# Antibody Fv design against an Enterobacteriaceae DUF551 domain-containing protein

An aspartate, the first of four in a row, marks the binding site on this DUF551 domain-containing protein from Enterobacteriaceae. In the starting Fv, the backbone of heavy CDR3 hydrogen-bonds to it while the light chain packs alongside. All structures and binding effects described here come from computational prediction, with no laboratory measurement behind them.

Target sequence: MGWIKCSDKLPDDDDFVLIWPLPDFGVELHVGQYGCFGKKGHGWYAQVYEHYSGVEFHPIVVTHWQPLPEPPTE

Starting Fv: VH: QVQLVQSGAEVKKPGASVKVSCKASGYLFLLYNIHWVRQAPGQGLEWMGRIQPMDGDAKYAPRLQDRVTMTRDTSTSTVYMELSSLRSEDTAVYYCARSDGLGLDYWGQGTTVTVSS VL: DVVMTQSPLSLPVTLGQPASISCKSSQSLVDINGQNRLNWFQQRPGQSPRRLIYWASTRASGVPDRFSGSGSGTDFTLKISRVEAEDVGVYYCMQTFQYPRTFGQGTRLEIK

Here is the predicted structure of the unmutated complex.
């Protein structure tokens, strides 16, 4: 399964998928969600751990995505 | 291999609560949302809600939101659905199902809940 | 809520013959990219549902190619080109366009 252009298809709302490109503020975060989270509007988000507030949804720019790979079988 | 194993059948009286568990294995539990779907005897499927194991956030069907609570325990890779103020029409098989960005790809075996006076 | 209406509700079919199941939504399921947010599921007797089709027409992994989905907007169809004994069960469409997710009433396929 290759990368899917966001302009062609979008994942089910709220599901975690591999994303491209990496967020501007991170280099290791490859997972994002497409959805509507509170009052932040419908779009692409990465969950980020914030001091004291825990997990927050930060808007990101995503051009491509794919389903998470299945675990190895061997 | 991906598995969702649910708790056993329950018999309840009207007004009681039931809590059904769904234990996940064979995949990264925190990265896949879990939906709950029920099916009354001889009836179709009804979506109840969805929980995100990553942060515990849940969205519920409006018909049930006053009576349903979904939670998770990350240390045991288990999600729970609790339905309160049970009525006879809550008699159903309750399923958990994993969502992979394309739809509900793996389903638990179902848990029969019977509500009778 | 998006209302999903299936027809027929009961579908007796002769082995080896085609079957066709309709699903209609109360509003368009087409997202901003033109993707139809519709899934099909099969539930064999005594079993949990199984995913057949996503995006209205894409077969899930492991689903035989005799199953195909089509349609757009509000009108969708699941077809089985040649019904086999193992296809007995109830078929459901489900929209993923918005919350709450909603299913059609189901179509019971039986061998006559």
């Amino acid at each position: 399964m290759g990368w899917i252009k966001c302009s062609d298809k979008l994942p089910d709302d709220d599901d975690f998928v591999l994303i491209w490109p990496l967020p501007d503020f991170g280099v290791e975060l490859h997972v994002g969600q497409y959805g509507c989270f509170g009052k932040k509007g419908h779009g692409w988000y990465a969950q980020v751990y914030e001091h004291y507030s825990g997990v927050e949804f930060h808007p990101i720019v995503v051009t491509h995505w794919q389903p998470l790979p299945e675990p190895p079988t061997e | 291999q991906v598995q969702l194993v649910q708790s056993g059948a329950e018999v309840k009286k009207p007004g009681a609560s039931v809590k059904v568990s769904c234990k996940a294995s064979g995949y990264l539990f925190l990265l896949y949302n879990i939906h709950w779907v029920r099916q009354a005897p001889g009836q179709g499927l009804e979506w109840m809600g969805r929980i995100q194991p990553m942060d515990g956030d849940a969205k519920y069907a409006p018909r049930l939101q006053d009576r349903v609570t979904m939670t998770r325990d990350t240390s045991t890779s288990t999600v729970y659905m609790e339905l309160s103020s049970l009525r006879s029409e809550d008699t159903a098989v309750y399923y958990c199902a994993r969502s992979d960005g394309l739809g509900l790809d793996y389903w638990g075996q179902g848990t029969t809940v019977t509500v009778s006076s | 809520d998006v209302v999903m209406t299936q027809s027929p509700l009961s579908l007796p079919v002769t082995l080896g013959q085609p079957a066709s199941i309709s699903c209609k939504s109360s509003q368009s399921l087409v997202d901003i990219n033109g993707q139809n947010r519709l899934n099909w599921f099969q539930q064999r007797p005594g079993q949990s549902p199984r995913r057949l089709i996503y995006w209205a027409s894409t077969r899930a992994s492991g689903v035989p190619d005799r199953f195909s989905g089509s349609g757009s907007g509000t009108d969708f169809t699941l077809k089985i080109s040649r019904v086999e004994a193992e296809d007995v069960g109830v078929y459901y469409c489900m929209q993923t366009f918005q919350y709450p997710r909603t299913f059609g009433q189901g179509t019971r396929l039986e061998i006559k």

Numbering is sequential along each chain. The target's acidic loop, Asp12 to Asp15, meets polar groups from both chains. Nearby, heavy-chain side chains rest on target Phe16, Trp65, Pro67 and Leu68, and light CDR1 follows target Cys6 to Pro11. Each mutant is built on and compared with the template, the best design up to that point.

1. Heavy Y106W is predicted to boost binding. The tyrosine, in CDR3, only grazes target Glu70, and the tryptophan has no stable target contact. Elsewhere, light Tyr99 gains a hydrogen bond to the backbone of target Asp13, while light Gln35 loses one to that of target Leu10. The benefit may be indirect, and the mutation joins the template.

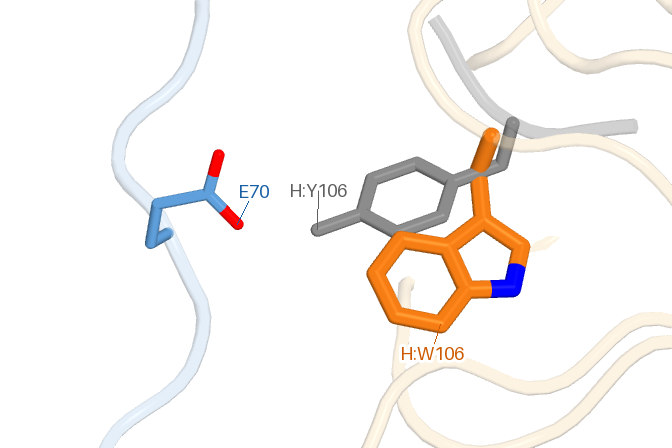
Heavy Y106W near target Glu70, with the old side chain gray, the new one orange and the target residue blue. These views use one predicted model apiece and draw its polar contacts as dashes; the text goes by what most predictions agree on, which may be fewer bonds.

2. Light Y54W ranks far lower. The framework tyrosine makes only glancing contact with target Met1, yet the mutant cannot be placed reliably on the target. That contact does not explain so large a drop, though the bulkier ring might disturb neighboring loops.

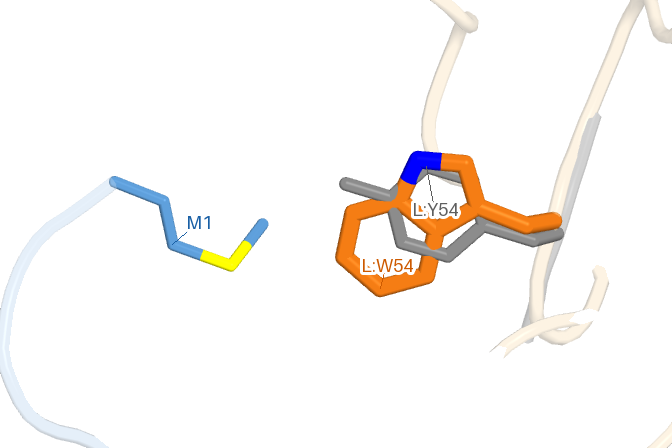
Light Y54W beside target Met1.

3. Heavy D55N is disfavored by the calculation. Aspartate and asparagine both brush target Gln47 and Phe57, and heavy Asn33 even gains a hydrogen bond to target Asp15. The mutation removes a charge from CDR2 with little change in shape, but the contacts do not show why that is costly.

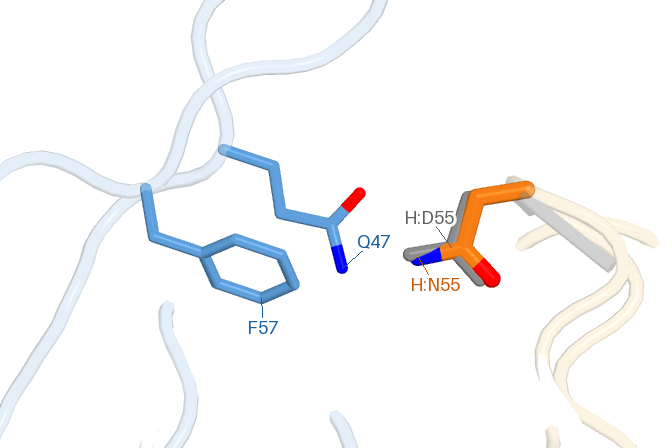
Heavy D55N with target Gln47 and Phe57.

4. Heavy S99D is predicted to weaken binding sharply. The CDR3 serine hydrogen-bonds to target Asp15, whereas the mutant yields no dependable complex. Aspartate replaces a small hydrogen-bond donor with a larger, negatively charged group, so both crowding and repulsion from the acidic loop are plausible.

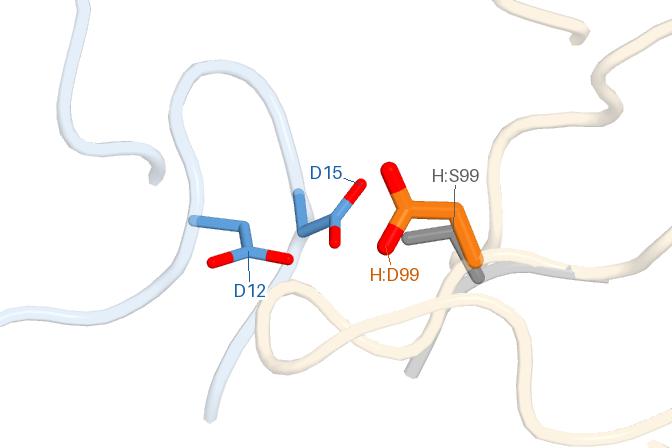
Heavy S99D with target Asp12 and Asp15.

5. With heavy S99K, the design ranks lower. In place of serine's hydrogen bond, lysine packs against target Asp12 and Asp15 and forms salt bridges with both. However, the backbone hydrogen bonds from heavy Gly101 to target Asp15 and heavy Gly103 to target Asp12 disappear, as does the packing of heavy Arg50 on target Asp14. Heavy Leu31 gains contact with target Val31. The charge suits the loop, but the long side chain seems to spoil the close fit.

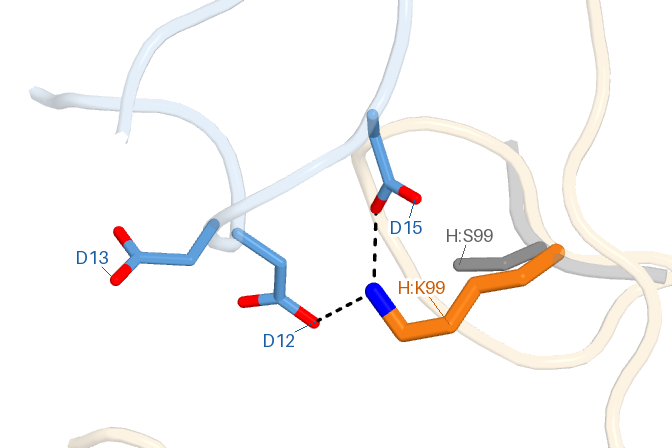
Heavy S99K among target Asp12, Asp13 and Asp15.

6. Heavy G26M + L31N + G101A is strongly disfavored by the calculation. In the template, heavy Gly26 skims target Pro71, Leu31 lies against target Phe16 and Leu68, and the Gly101 backbone hydrogen-bonds to target Asp12 and Asp15. The mutant's placement is uncertain. Lost hydrophobic packing or a methyl group crowding the CDR3 turn could be responsible, but the effects cannot be separated.

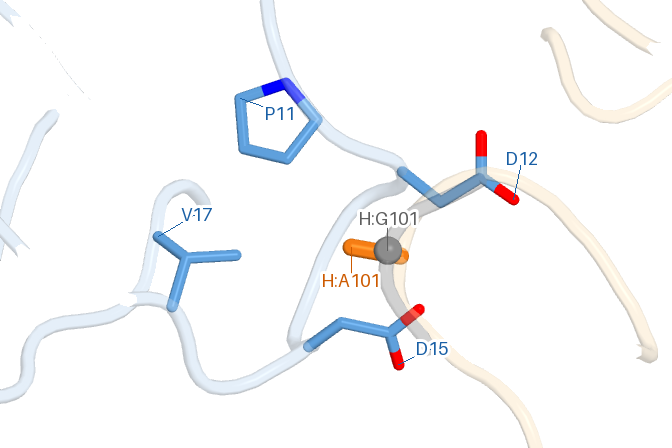
Heavy G101A with target Pro11, Asp12, Asp15 and Val17.

7. Heavy S99N is predicted to diminish binding greatly. Asparagine could in principle replace serine's hydrogen bond to target Asp15, but no convincing complex emerges. Acidic, basic and neutral replacements have now all fallen short, which suggests that serine's small size matters here.

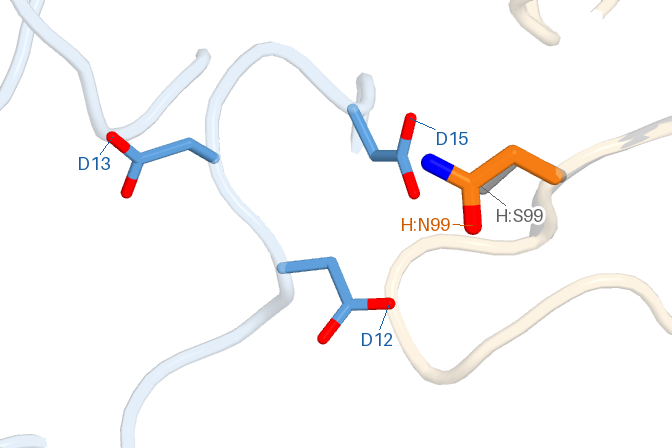
Heavy S99N beside target Asp12, Asp13 and Asp15.

8. Heavy S99F + heavy L102G + light Y99S ranks far lower, leaving the binding mode unresolved. Besides the serine that bonds to target Asp15, it removes the leucine covering target Met1, Trp65 and Pro67, and the tyrosine that hydrogen-bonds to target Asp14 and the Asp13 backbone. Any of these losses could contribute.

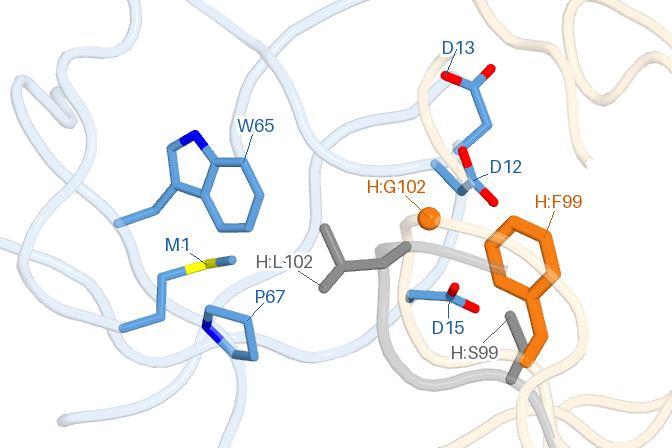
Heavy S99F + L102G with target Met1, Asp12, Asp13, Asp15, Trp65 and Pro67.

9. The calculation strongly disfavors heavy L31F + heavy N33K + light T96H. In the template, the leucine meets target Phe16 and Leu68, the asparagine hydrogen-bonds to the backbone of target Asp14, and the threonine sits against target Asp12. All three replacements are larger and may crowd the interface, but there is no trustworthy model of the complex to check.

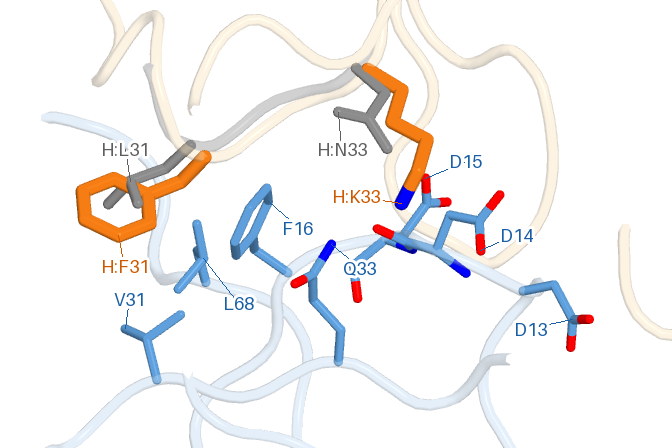
Heavy L31F + N33K with target Asp13 to Phe16, Val31, Gln33 and Leu68.

10. Heavy L31V + light T96D + light R101F is predicted to weaken binding severely, and its contacts cannot be assigned. Valine shortens the side chain that reaches target Phe16 and Leu68. The light-chain mutations put an acid where threonine meets target Asp12 and remove an arginine at the fringe of target Asp12 and Asp13. A more negative surface probably suits this loop poorly, although no mutation is isolated.

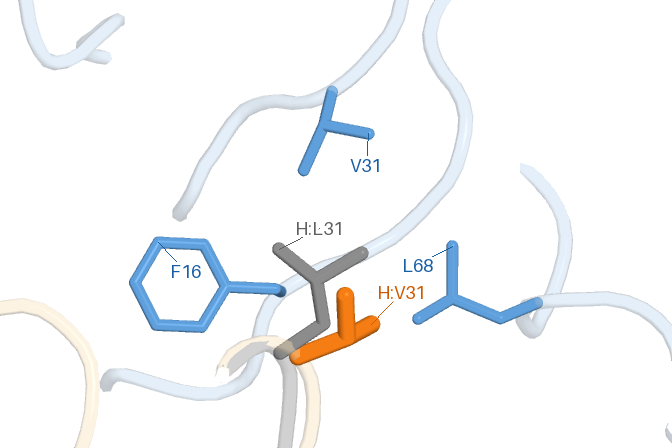
Heavy L31V near target Phe16, Val31 and Leu68.

11. Heavy G26I leaves predicted binding about the same. Glycine has marginal contact with target Pro71, and isoleucine finds no lasting partner. Heavy Leu31 picks up target Val31, while light Tyr99 loses its bond to the backbone of target Asp13. The position appears peripheral, and the template keeps glycine.

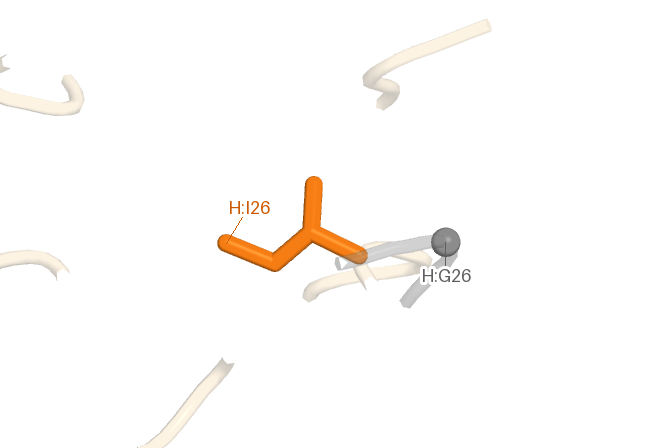
Heavy G26I, with no target residue close enough to draw.

12. Light N33K is predicted to strengthen binding. The CDR1 asparagine hydrogen-bonds to the backbone of target Cys6 and lies against target Ser7, Asp8 and Leu10. Lysine keeps only the Ser7 and Leu10 packing, so direct contacts do not explain the gain. Longer-range attraction to the acidic target may help, though no salt bridge appears. The mutation is carried forward.

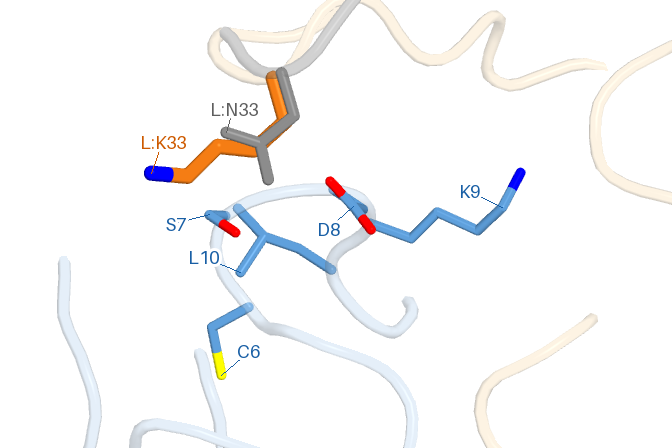
Light N33K along target Cys6 to Leu10.

13. Heavy S99W + light R37M + light R101Y ranks far lower, with no credible bound arrangement. In the template, light Arg37 forms a salt bridge with target Asp12 and hydrogen-bonds to the backbone of target Leu10 and Pro11, while light Arg101 just reaches the acidic loop. Losing both charges could hurt, as could putting a bulky ring where serine bonds to target Asp15.

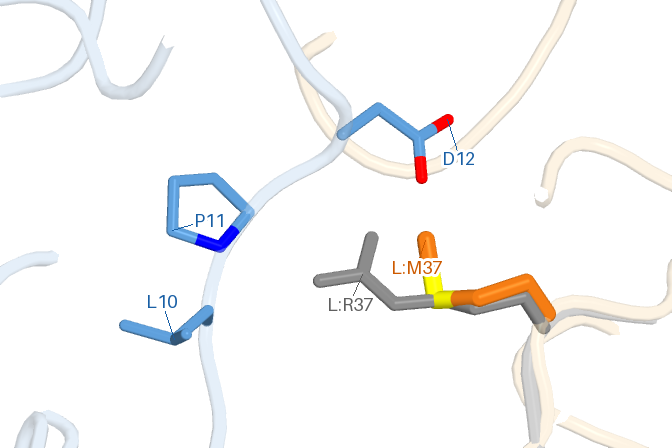
Light R37M with target Leu10, Pro11 and Asp12.

14. Heavy M54F is predicted to diminish binding. The CDR2 methionine rests on target Phe16, and phenylalanine keeps that contact while adding target Gln47 and Val55. The broader packing does not account for the decline. Perhaps the rigid ring fits its present neighbors less easily than flexible methionine does.

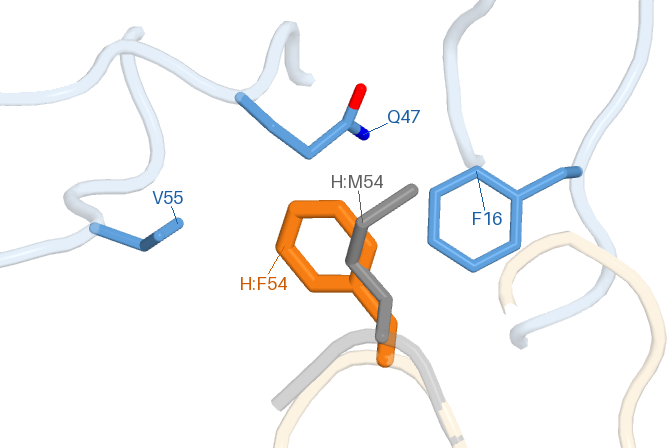
Heavy M54F against target Phe16, Gln47 and Val55.

15. Heavy Q52M + M54F + D100G ranks higher and becomes the template. Glutamine's hydrogen bond to target Gln33 gives way to faint methionine contacts with target Asp14, Gln33 and Phe37. Heavy Phe54 packs against target Phe16 and Gln47. Heavy Gly100, like the aspartate before it, only skirts target Asp15 and Pro67, and now also Phe16 and Val17. Heavy Asn33 gains a hydrogen bond to target Asp15, and light Thr96 loses its packing on target Asp12. Since M54F alone ranks lower, one or both companions must offset it or change its fit. Removing an acid near target Asp15 is a plausible contribution.

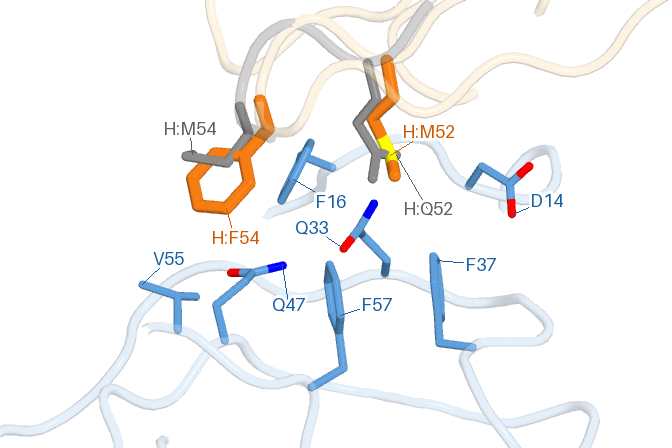
Heavy Q52M + M54F with target Asp14, Phe16, Gln33, Phe37, Gln47, Val55 and Phe57.

16. The calculation disfavors heavy G100Q. Glutamine retains glycine's slight contacts with target Asp15, Val17 and Pro67, drops the one with Phe16, and adds no bond. Because this side chain is neutral, the result suggests that glycine's compactness or backbone freedom is useful in itself.

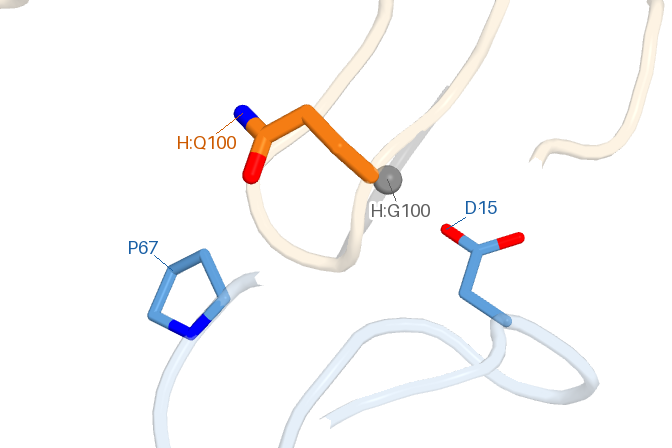
Heavy G100Q near target Asp15 and Pro67.

17. Heavy L31F ranks about level with the template. Both side chains lean on target Phe16, but the ring trades target Leu68 for Val31. One hydrophobic contact apparently substitutes for the other, and leucine is retained.

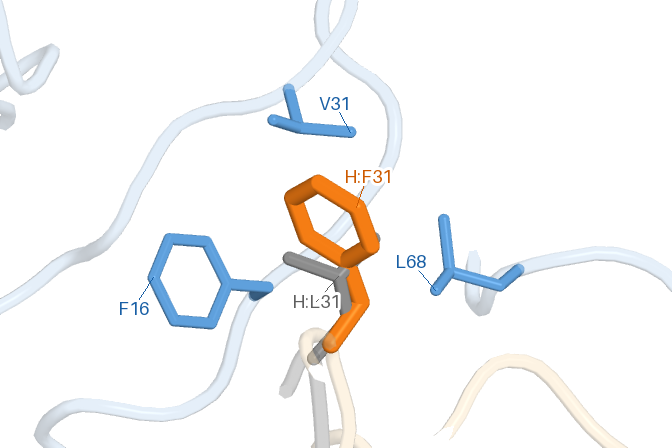
Heavy L31F with target Phe16, Val31 and Leu68.

The best design is mutant 15, which carries heavy Q52M + M54F + D100G + Y106W and light N33K. It ranks far higher than the starting Fv, although its interface is predicted with only moderate confidence.

Final Fv: VH: QVQLVQSGAEVKKPGASVKVSCKASGYLFLLYNIHWVRQAPGQGLEWMGRIMPFDGDAKYAPRLQDRVTMTRDTSTSTVYMELSSLRSEDTAVYYCARSGGLGLDWWGQGTTVTVSS VL: DVVMTQSPLSLPVTLGQPASISCKSSQSLVDIKGQNRLNWFQQRPGQSPRRLIYWASTRASGVPDRFSGSGSGTDFTLKISRVEAEDVGVYYCMQTFQYPRTFGQGTRLEIK

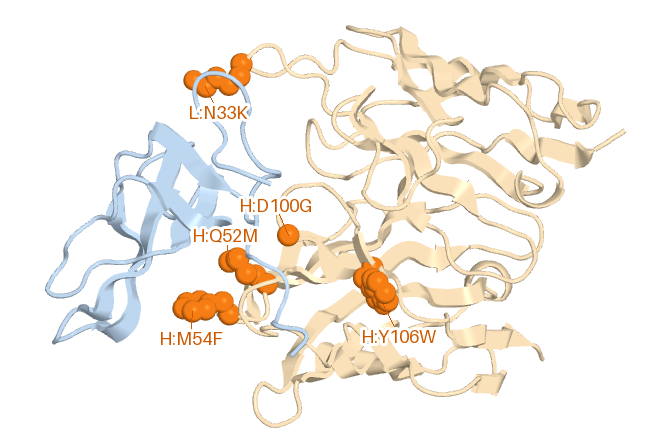
The final complex, with the target pale blue, the Fv pale orange and the mutated side chains as orange spheres.

The predictions favor a binder that fits a compact heavy CDR3 against the target's acidic loop: serine at 99, glycine at 100, and backbone hydrogen bonds from Gly101 and Gly103. Around it, heavy Arg50 and light Arg37 supply salt bridges, and heavy Asn33 and light Tyr99 supply hydrogen bonds.

Hydrophobic side chains carry the flanks. Heavy Leu102 and light Trp55 cover target Trp65, and either leucine or phenylalanine at heavy 31 suits target Phe16. Phenylalanine at heavy 54 is favored only in the combination with heavy Met52 and Gly100. Heavy Trp106 and light Lys33 are each favored, for reasons the contacts leave open.

The predictions argue against enlarging heavy Ser99, even to gain salt bridges, and against light Y54W, heavy D55N and heavy G100Q. They also disfavor combinations that add bulk or negative charge beside the acidic loop, or strip away the arginines facing it.